The starting design was a 71-residue helical minibinder lying across the β-strands of its target, a TIGR03067 domain-containing protein from Bacteria candidate phyla.

Target: MARNSMVTAVLAVVLAGCAHASAGSAGVQPEPSASIAESSLAGHWQGTAWETGAHLIQGAAPIDVRLADDGTWRGTIGKASAAGTARMRKGRLVLTGTARTPDGRHDPVSYVLGGDSTRRWGEVVATFSGRPTHAEISLQKTSS

Starting design: SLLDSLSPEEQIALNSLVDISVRKVTGKPAPPIDPAKIFELLDEFEASGGKVPKAMVREAREIAEKGRAAQ

Computed backbone of the complex, before any changes:
Amino acid sequence: MARNSMVTAVLAVVLAGCAHASAGSAGVQPEPSASIAESSLAGHWQGTAWETGAHLIQGAAPIDVRLADDGTWRGTIGKASAAGTARMRKGRLVLTGTARTPDGRHDPVSYVLGGDSTRRWGEVVATFSGRPTHAEISLQKTSS
Amino acid sequence: SLLDSLSPEEQIALNSLVDISVRKVTGKPAPPIDPAKIFELLDEFEASGGKVPKAMVREAREIAEKGRAAQ
């Protein structure tokens, strides 16, 4: 990151259905998604989000997060501290949560990533200054 | 290799930018990157007819050049 060209995580939250499923449980939660532990996804994940939308020339935003077996994750996206929950959905790793920028803004995080237990990637819809835009994400697991 | 002279964070960033770039050109995940061929790859990305944004290639090249210079 020689140019200091970092992008704050910008993502529209499109996963209201996940909260929906959690809220609807009446003592039973028949969840079809595989757990993070069963998919061998816990660990340290690092990589890049590259914004491809209207405000493209800000360079890559580094992603540095730790994903736990219980499906919680936390770390940094660009300069923002970020945290949330993760689940598997049809082979995709779904990260949802919130990124807090240094200036105090809360931006939603919603990443849907294909791949395997060591590498994940995806194109996501992000929100940047109230505008939806696209980002491309590439992550690798650097340690368990 | 030039990767060994980069910080772990710089290695990750370079690998990630190359992976995104390969996917834009070929539609497939990048194979493991041969450090000896990384500048050849960057030249191919730059010559991609706009498939890989010039800013992305520039950022990746800056990291790779830092690694080469630090050898």
């Amino acid at each position: 990151m020689a140019r200091n060209s970092m992008v704050t995580a910008v993502l529209a939250v499109v996963l209201a259905g996940c909260a929906h499923a959690s809220a609807g449980s009446a003592g039973v939660q028949p969840e079809p998604s595989a757990s993070i532990a069963e998919s061998s996804l816990a660990g340290h994940w690092q990589g890049t989000a590259w914004e491809t939308g209207a405000h493209l020339i800000q360079g890559a935003a580094p992603i540095d997060v730790r994903l736990a077996d219980d499906g919680t994750w936390r770390g940094t996206i660009g300069k923002a501290s970020a945290a949330g929950t993760a689940r598997m959905r049809k082979g995709r790793l779904v990260l949802t949560g919130t990124a807090r920028t240094p200036d105090g803004r809360h931006d939603p995080v919603s990443y849907v990533l294909g791949g395997d237990s060591t590498r994940r990637w995806g194109e996501v819809v992000a929100t940047f200054s109230g505008r939806p835009t696209h980002a491309e994400i590439s992550l690798q697991k650097t340690s368990s | 290799s030039l990767l060994d002279s980069l910080s772990p964070e710089e290695q990750i960033a370079l690998n990630s930018l190359v992976d995104i770039s390969v996917r834009k050109v070929t539609g497939k995940p990048a194979p493991p990157i041969d450090p000896a061929k990384i500048f050849e790859l960057l030249d191919e990305f730059e010559a991609s007819g706009g498939k890989v944004p010039k800013a992305m290639v520039r950022e990746a090249r800056e990291i790779a050049e830092k690694g080469r210079a630090a050898q």

All structures and binding effects here are model predictions, and experiments might show otherwise.

Helix 1 made most of the contacts. Its I12, S16 and I20 ran along the target's strands, while D19 and K24 formed salt bridges with target R119 and E136. Binder L17, with A55 and M56 from helix 3, gathered around target W50. Each new design was compared with the best so far, the reference.

## Positions 20 and 48

Compared with the reference, the binder carrying I20M/S48N showed a large loss of predicted affinity. I20 had rested against target E136 and S138, while binder S48 sat in a loop without lasting contact. The design could not be placed reliably, leaving the cause open.

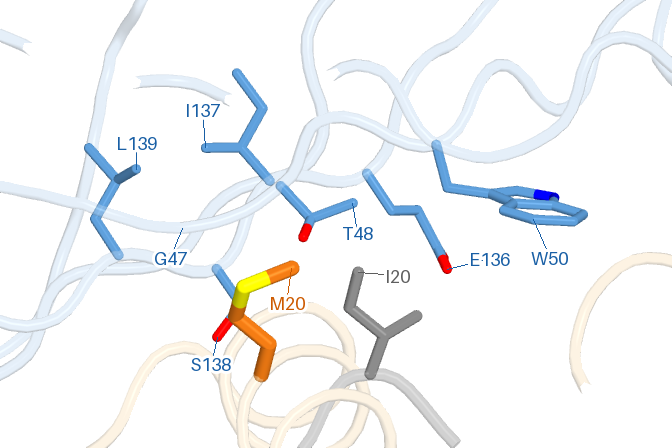
I20M laid onto the earlier pose near target T48, W50, E136 and S138, with the old side chain gray, the new one orange and target residues blue. Each close-up shows one of several predicted models, with close polar atoms joined by dashes; the text follows the consensus of the predictions, so the two can differ.

## Positions 13 and 20

With A13E/I20M, the modelled complex seemed more loosely bound. Binder A13 had only grazed target T48, and glutamate added length and charge there. No dependable pose emerged, so contacts could not explain the loss.

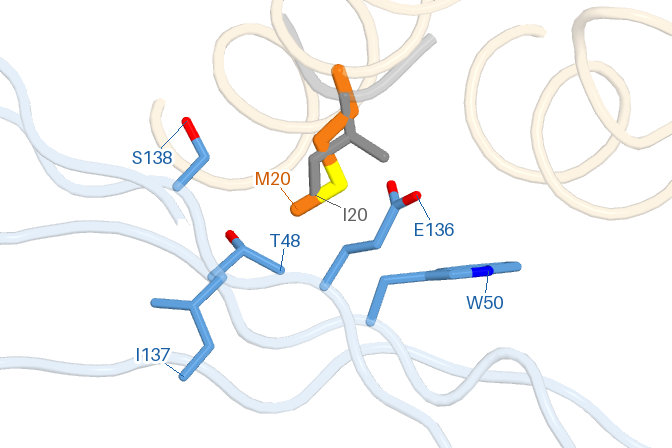
I20M with target T48, W50, E136 and S138.

## Positions 17, 19 and 59

For the L17I/D19N/E59D variant, the interface was predicted to bind far worse, and its geometry was uncertain. Asparagine lacked the charge that had paired D19 with target R119. Isoleucine changed the shape facing target W50, and aspartate shortened a side chain that had hydrogen-bonded to the backbone of target A60. Any of these could have mattered.

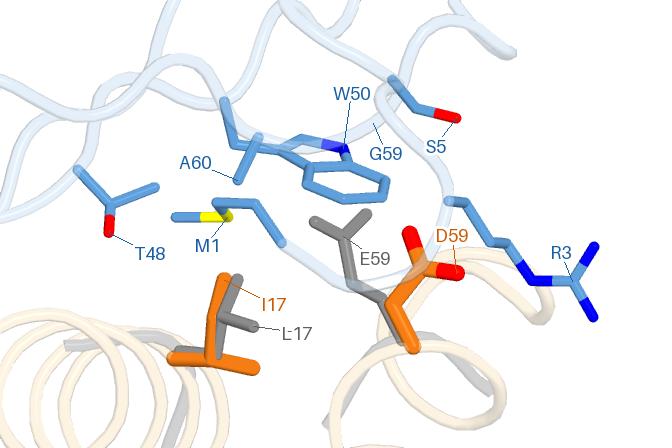
E59D and L17I laid onto the earlier pose near target T48, W50, G59 and A60.

## Positions 45 and 59

F45L/E59R gave a much better binder in the prediction and became the reference. Position 45, in helix 2, made no lasting target contact either way, and R59 gave up the glutamate's contacts with target G59 and A60. However, the pose shifted. Binder N15 gained a hydrogen bond to target Q140, and S16 traded its hydrogen bond to the backbone of target S138 for close packing there. The benefit may have come from this reseating, though neither replacement could be credited alone.

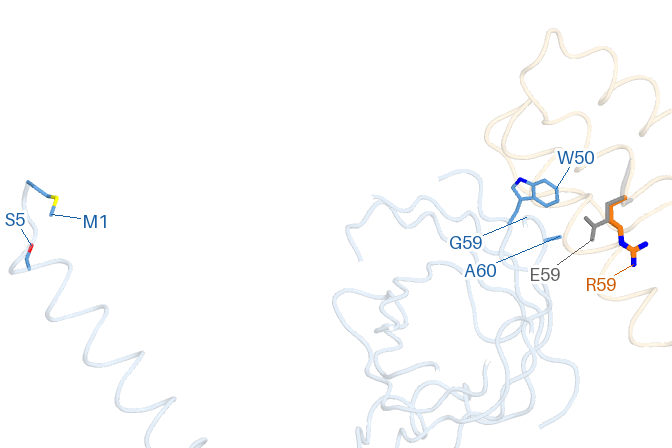
E59R with target W50, G59 and A60.

## Positions 17, 23 and 24

Against the new reference, the binder carrying L17Y/R23V/K24N showed a steep drop in predicted affinity, with no trustworthy pose. Tyrosine brought a bulky ring to the site beside target W50, valine shortened the side chain that had lain against target W121, and asparagine removed the charge paired with target E136.

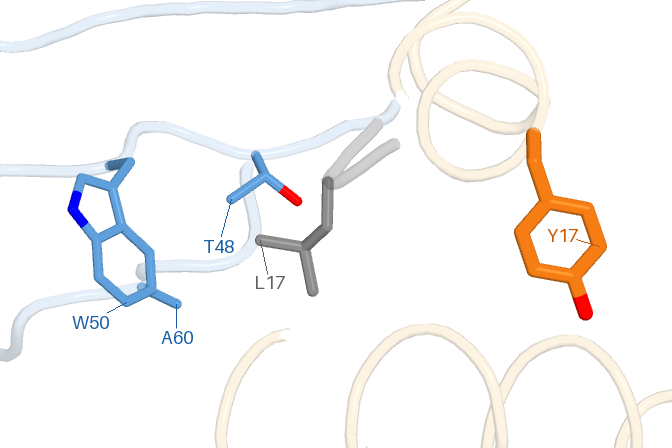
L17Y laid onto the earlier pose near target T48, W50 and A60.

## Positions 16, 29 and 53

With S16H/P29W/P53L, the modelled complex seemed far more loosely bound, and its arrangement was unresolved. The small S16 had nestled against target G47, T48 and S138, where histidine may not have fitted. Both loop prolines had touched the target only lightly, but replacing them could have loosened the binder's backbone.

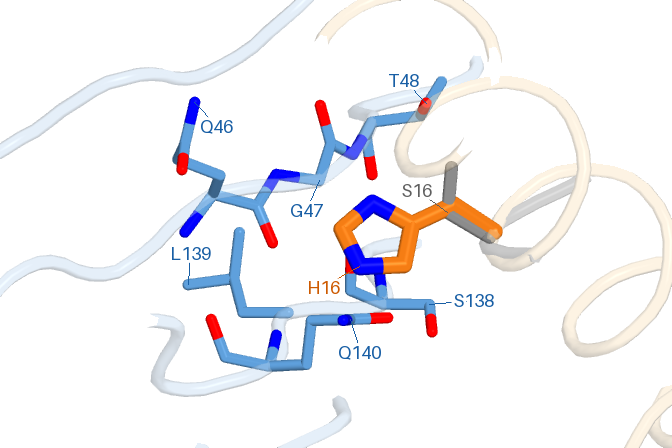
S16H laid onto the earlier pose near target G47, T48 and S138.

## Positions 23 and 56

For the R23I/M56Y variant, the interface was predicted to bind much worse. I23 still met target W121, and Y56 kept contact with target W50 while adding a hydrogen bond to target E136. But the binder shifted, making some new contacts and losing others, including N15's bond to target Q140 and I12's contact with target T142. A new hydrogen bond did not guarantee a better interface.

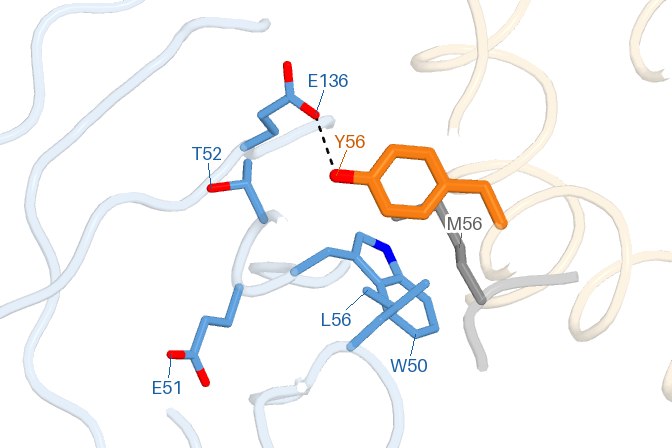
M56Y with target W50, T52 and E136.

## Positions 17 and 53

L17M/P53A made a far worse binder in the prediction. M17 still lay against target W50, but A53 lost the proline's light touch on that ring. The pose moved, separating binder A55 from W50 and breaking N15's bond to target Q140. Even mild replacements seemed able to unsettle this cluster.

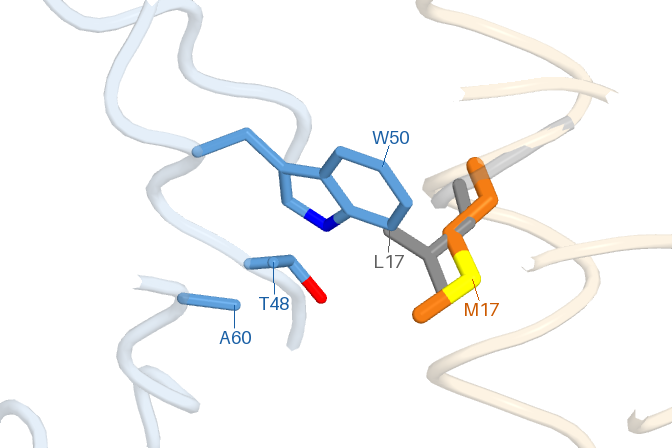
L17M with target T48, W50 and A60.

## Positions 23 and 56 again

Relative to the reference, the binder carrying R23E/M56R lost a great deal of predicted affinity and could not be positioned with confidence. Glutamate reversed the charge beside target W121, and arginine put a charge where methionine had covered target W50. Both may have made poorer partners for these rings.

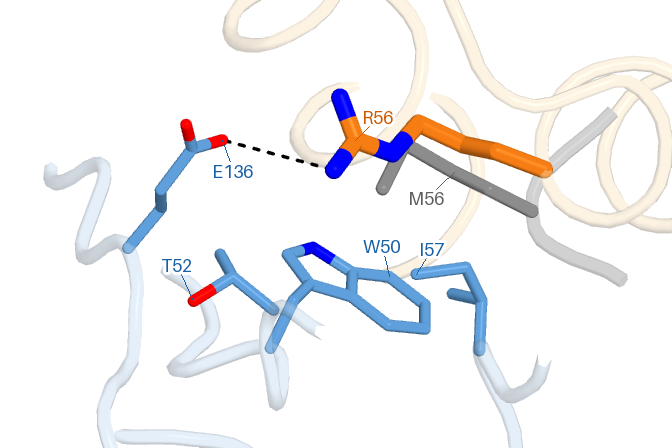
M56R with target W50, T52 and E136.

## Positions 9 and 20

With E9S/I20M, the modelled complex seemed more tightly bound, and this design became the reference. Position 9 had no lasting target contact before or after. Where I20 had touched target E136, I137 and S138, the longer, flexible M20 reached T48 and W50 as well as E136 and S138. Binder S16 regained its hydrogen bond to the S138 backbone, though some nearby packing was lost.

Methionine's reach plausibly helped. Yet I20M had appeared in two losing designs, so its value may have depended on the accompanying replacements or the shifted pose.

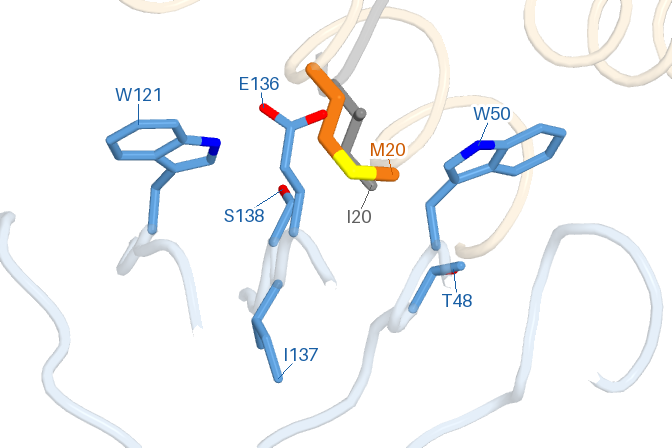
I20M with target T48, W50, E136 and S138.

## Positions 15, 24 and 30

For the N15H/K24A/A30S variant, the interface was predicted to bind far worse. H15 merely brushed target Q140, where asparagine had made a hydrogen bond, and A24 lost the salt bridge to target E136. S30 kept the hydrogen bond to target R119, which came from the binder's backbone. The two lost polar links were the likeliest cause, and a new contact between binder P29 and target W121 did not compensate.

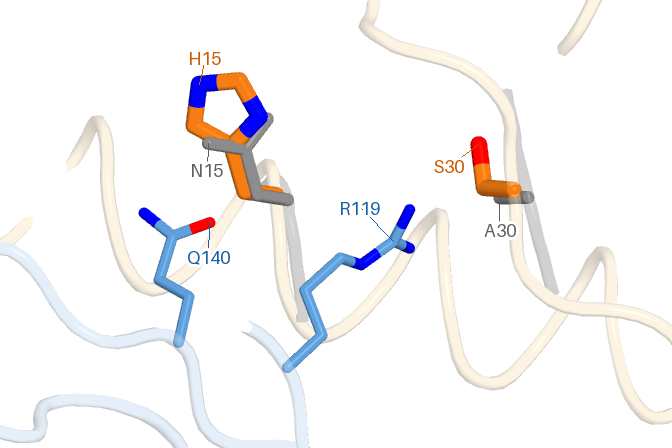
N15H and A30S with target Q140 and R119.

## Positions 17 and 30

L17E/A30N produced a much worse binder in the prediction, with no reliable placement. Glutamate put a charge into the nonpolar cluster around target W50, which was probably costly. Asparagine may also have disturbed the binder loop that bonded to target R119.

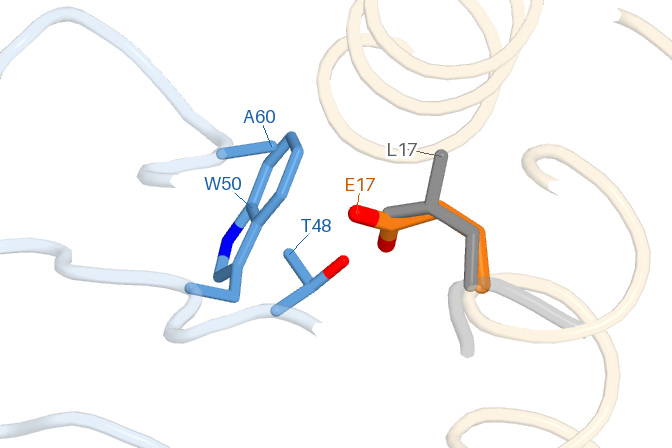
L17E laid onto the earlier pose near target T48, W50 and A60.

## Positions 12, 19 and 23

Compared with the reference, the binder carrying I12L/D19G/R23I showed a large fall in predicted affinity, and its pose was uncertain. Leucine reshaped the side chain facing target Q46 and G47. Glycine removed D19's links to target R119 and S138, and it tends to weaken helices. Isoleucine removed R23's positive charge from near target R119, but any relief was evidently not enough.

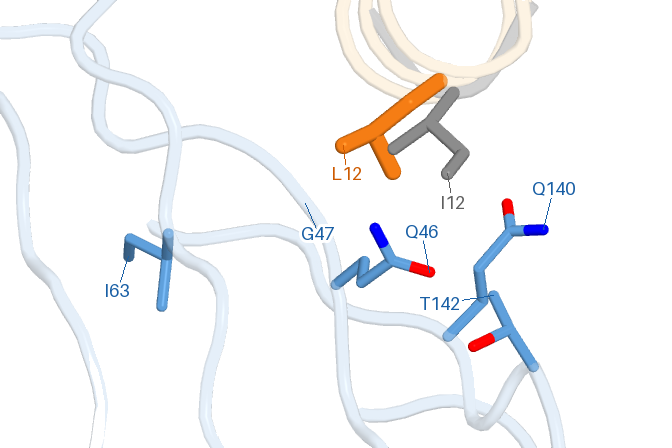
I12L laid onto the earlier pose near target Q46, G47 and T142.

## Positions 19, 24 and 56

With D19M/K24N/M56Y, the modelled complex seemed much more loosely bound and had no convincing arrangement. The charges for both salt bridges, to target R119 and E136, disappeared together, a plausible reason for the loss. Tyrosine also added bulk beside target W50.

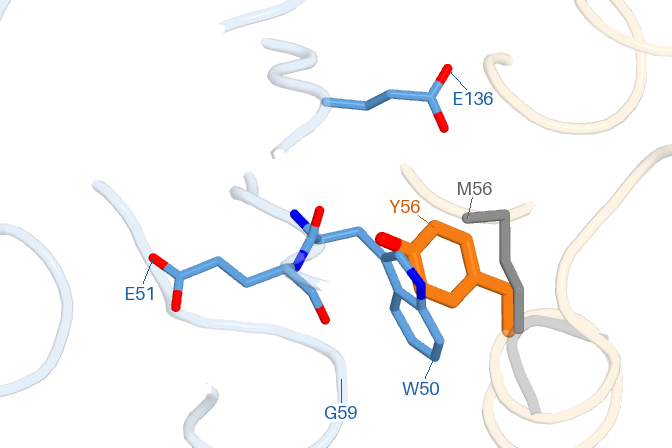
M56Y laid onto the earlier pose near target W50, E51 and E136.

## Positions 13, 21 and 62

For the A13E/S21A/E62R variant, the interface was predicted to bind better, making it the reference. E13 lightly touched target T48 and A60, and binder R59 now settled against A60. Positions 21 and 62 had no lasting target contact, although alanine generally suits a helix better than serine. These small contact changes did not clearly explain the gain, and A13E had earlier been part of a losing design.

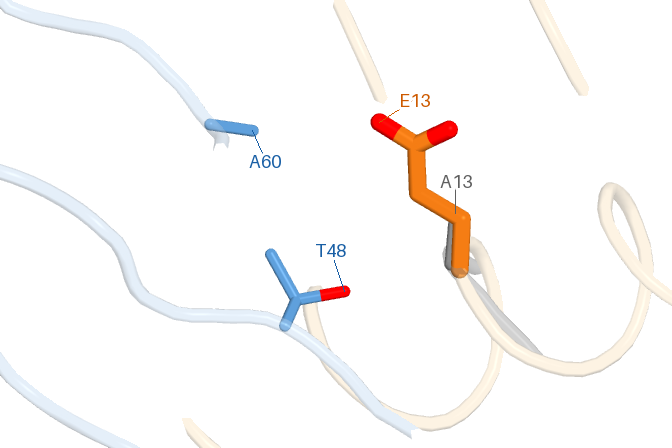
A13E with target T48 and A60.

## Positions 19 and 23

D19E/R23H gave a far worse binder in the prediction. E19 kept both the salt bridge to target R119 and the hydrogen bond to target S138. H23, however, only skimmed target W121, and binder S16 lost its packing against target T48. Histidine may have lacked arginine's reach, or the longer glutamate may have nudged the helix.

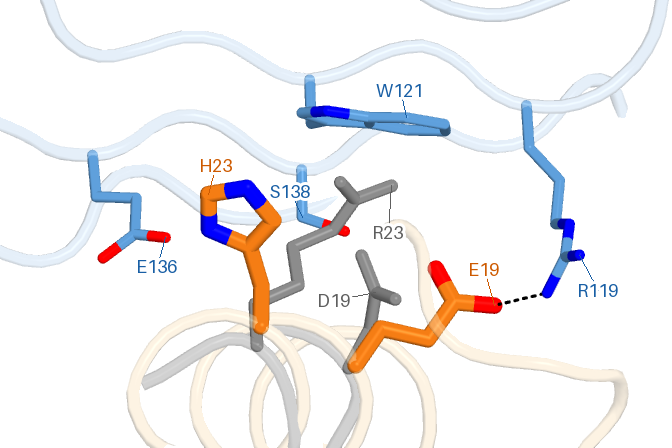
D19E and R23H with target R119, W121 and S138.

## What the predictions favor

The best design overall combined F45L/E59R, E9S/I20M and A13E/S21A/E62R. It was predicted to bind far better than the start, with a confidently modelled interface.

Final design: SLLDSLSPSEQIELNSLVDMAVRKVTGKPAPPIDPAKIFELLDELEASGGKVPKAMVRRARRIAEKGRAAQ

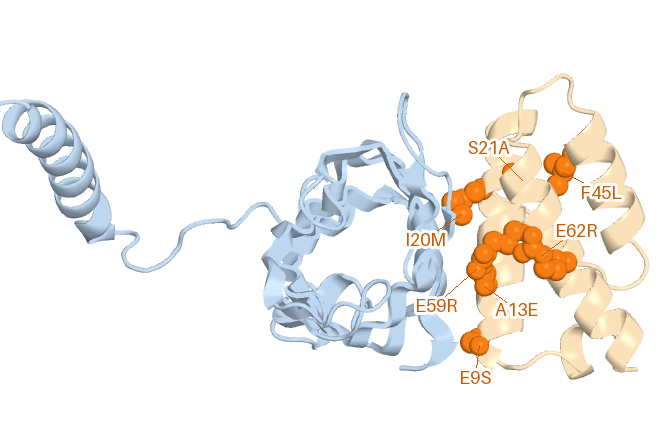
The final complex, with the target pale blue, the binder pale orange and side chains that differ from the start as orange spheres.

Because replacements always came in groups, the preference at any one position remains an inference. The predictions favor a nonpolar cluster around target W50, made of binder L17, A55 and M56 and joined, in the final pose, by a flexible M20. Along helix 1, they favor nonpolar I12 against target Q46 and T142, N15 hydrogen-bonding to target Q140, and a small, polar S16 against target G47 and T48.

They also favor a short acidic D19 for target R119 and S138, a basic K24 for target E136, and the long R23 against target W121, despite its charge lying near R119. The backbone of binder A30 supplies a further bond to R119.

They disfavor removing either salt bridge, shortening R23, adding bulk at position 16, or swapping L17 or M56 for charged or aromatic residues. Even conservative replacements at position 17 belonged to losing designs. The more promising room for change lay at position 20, at the interface's edge, such as positions 13 and 59, and outside it.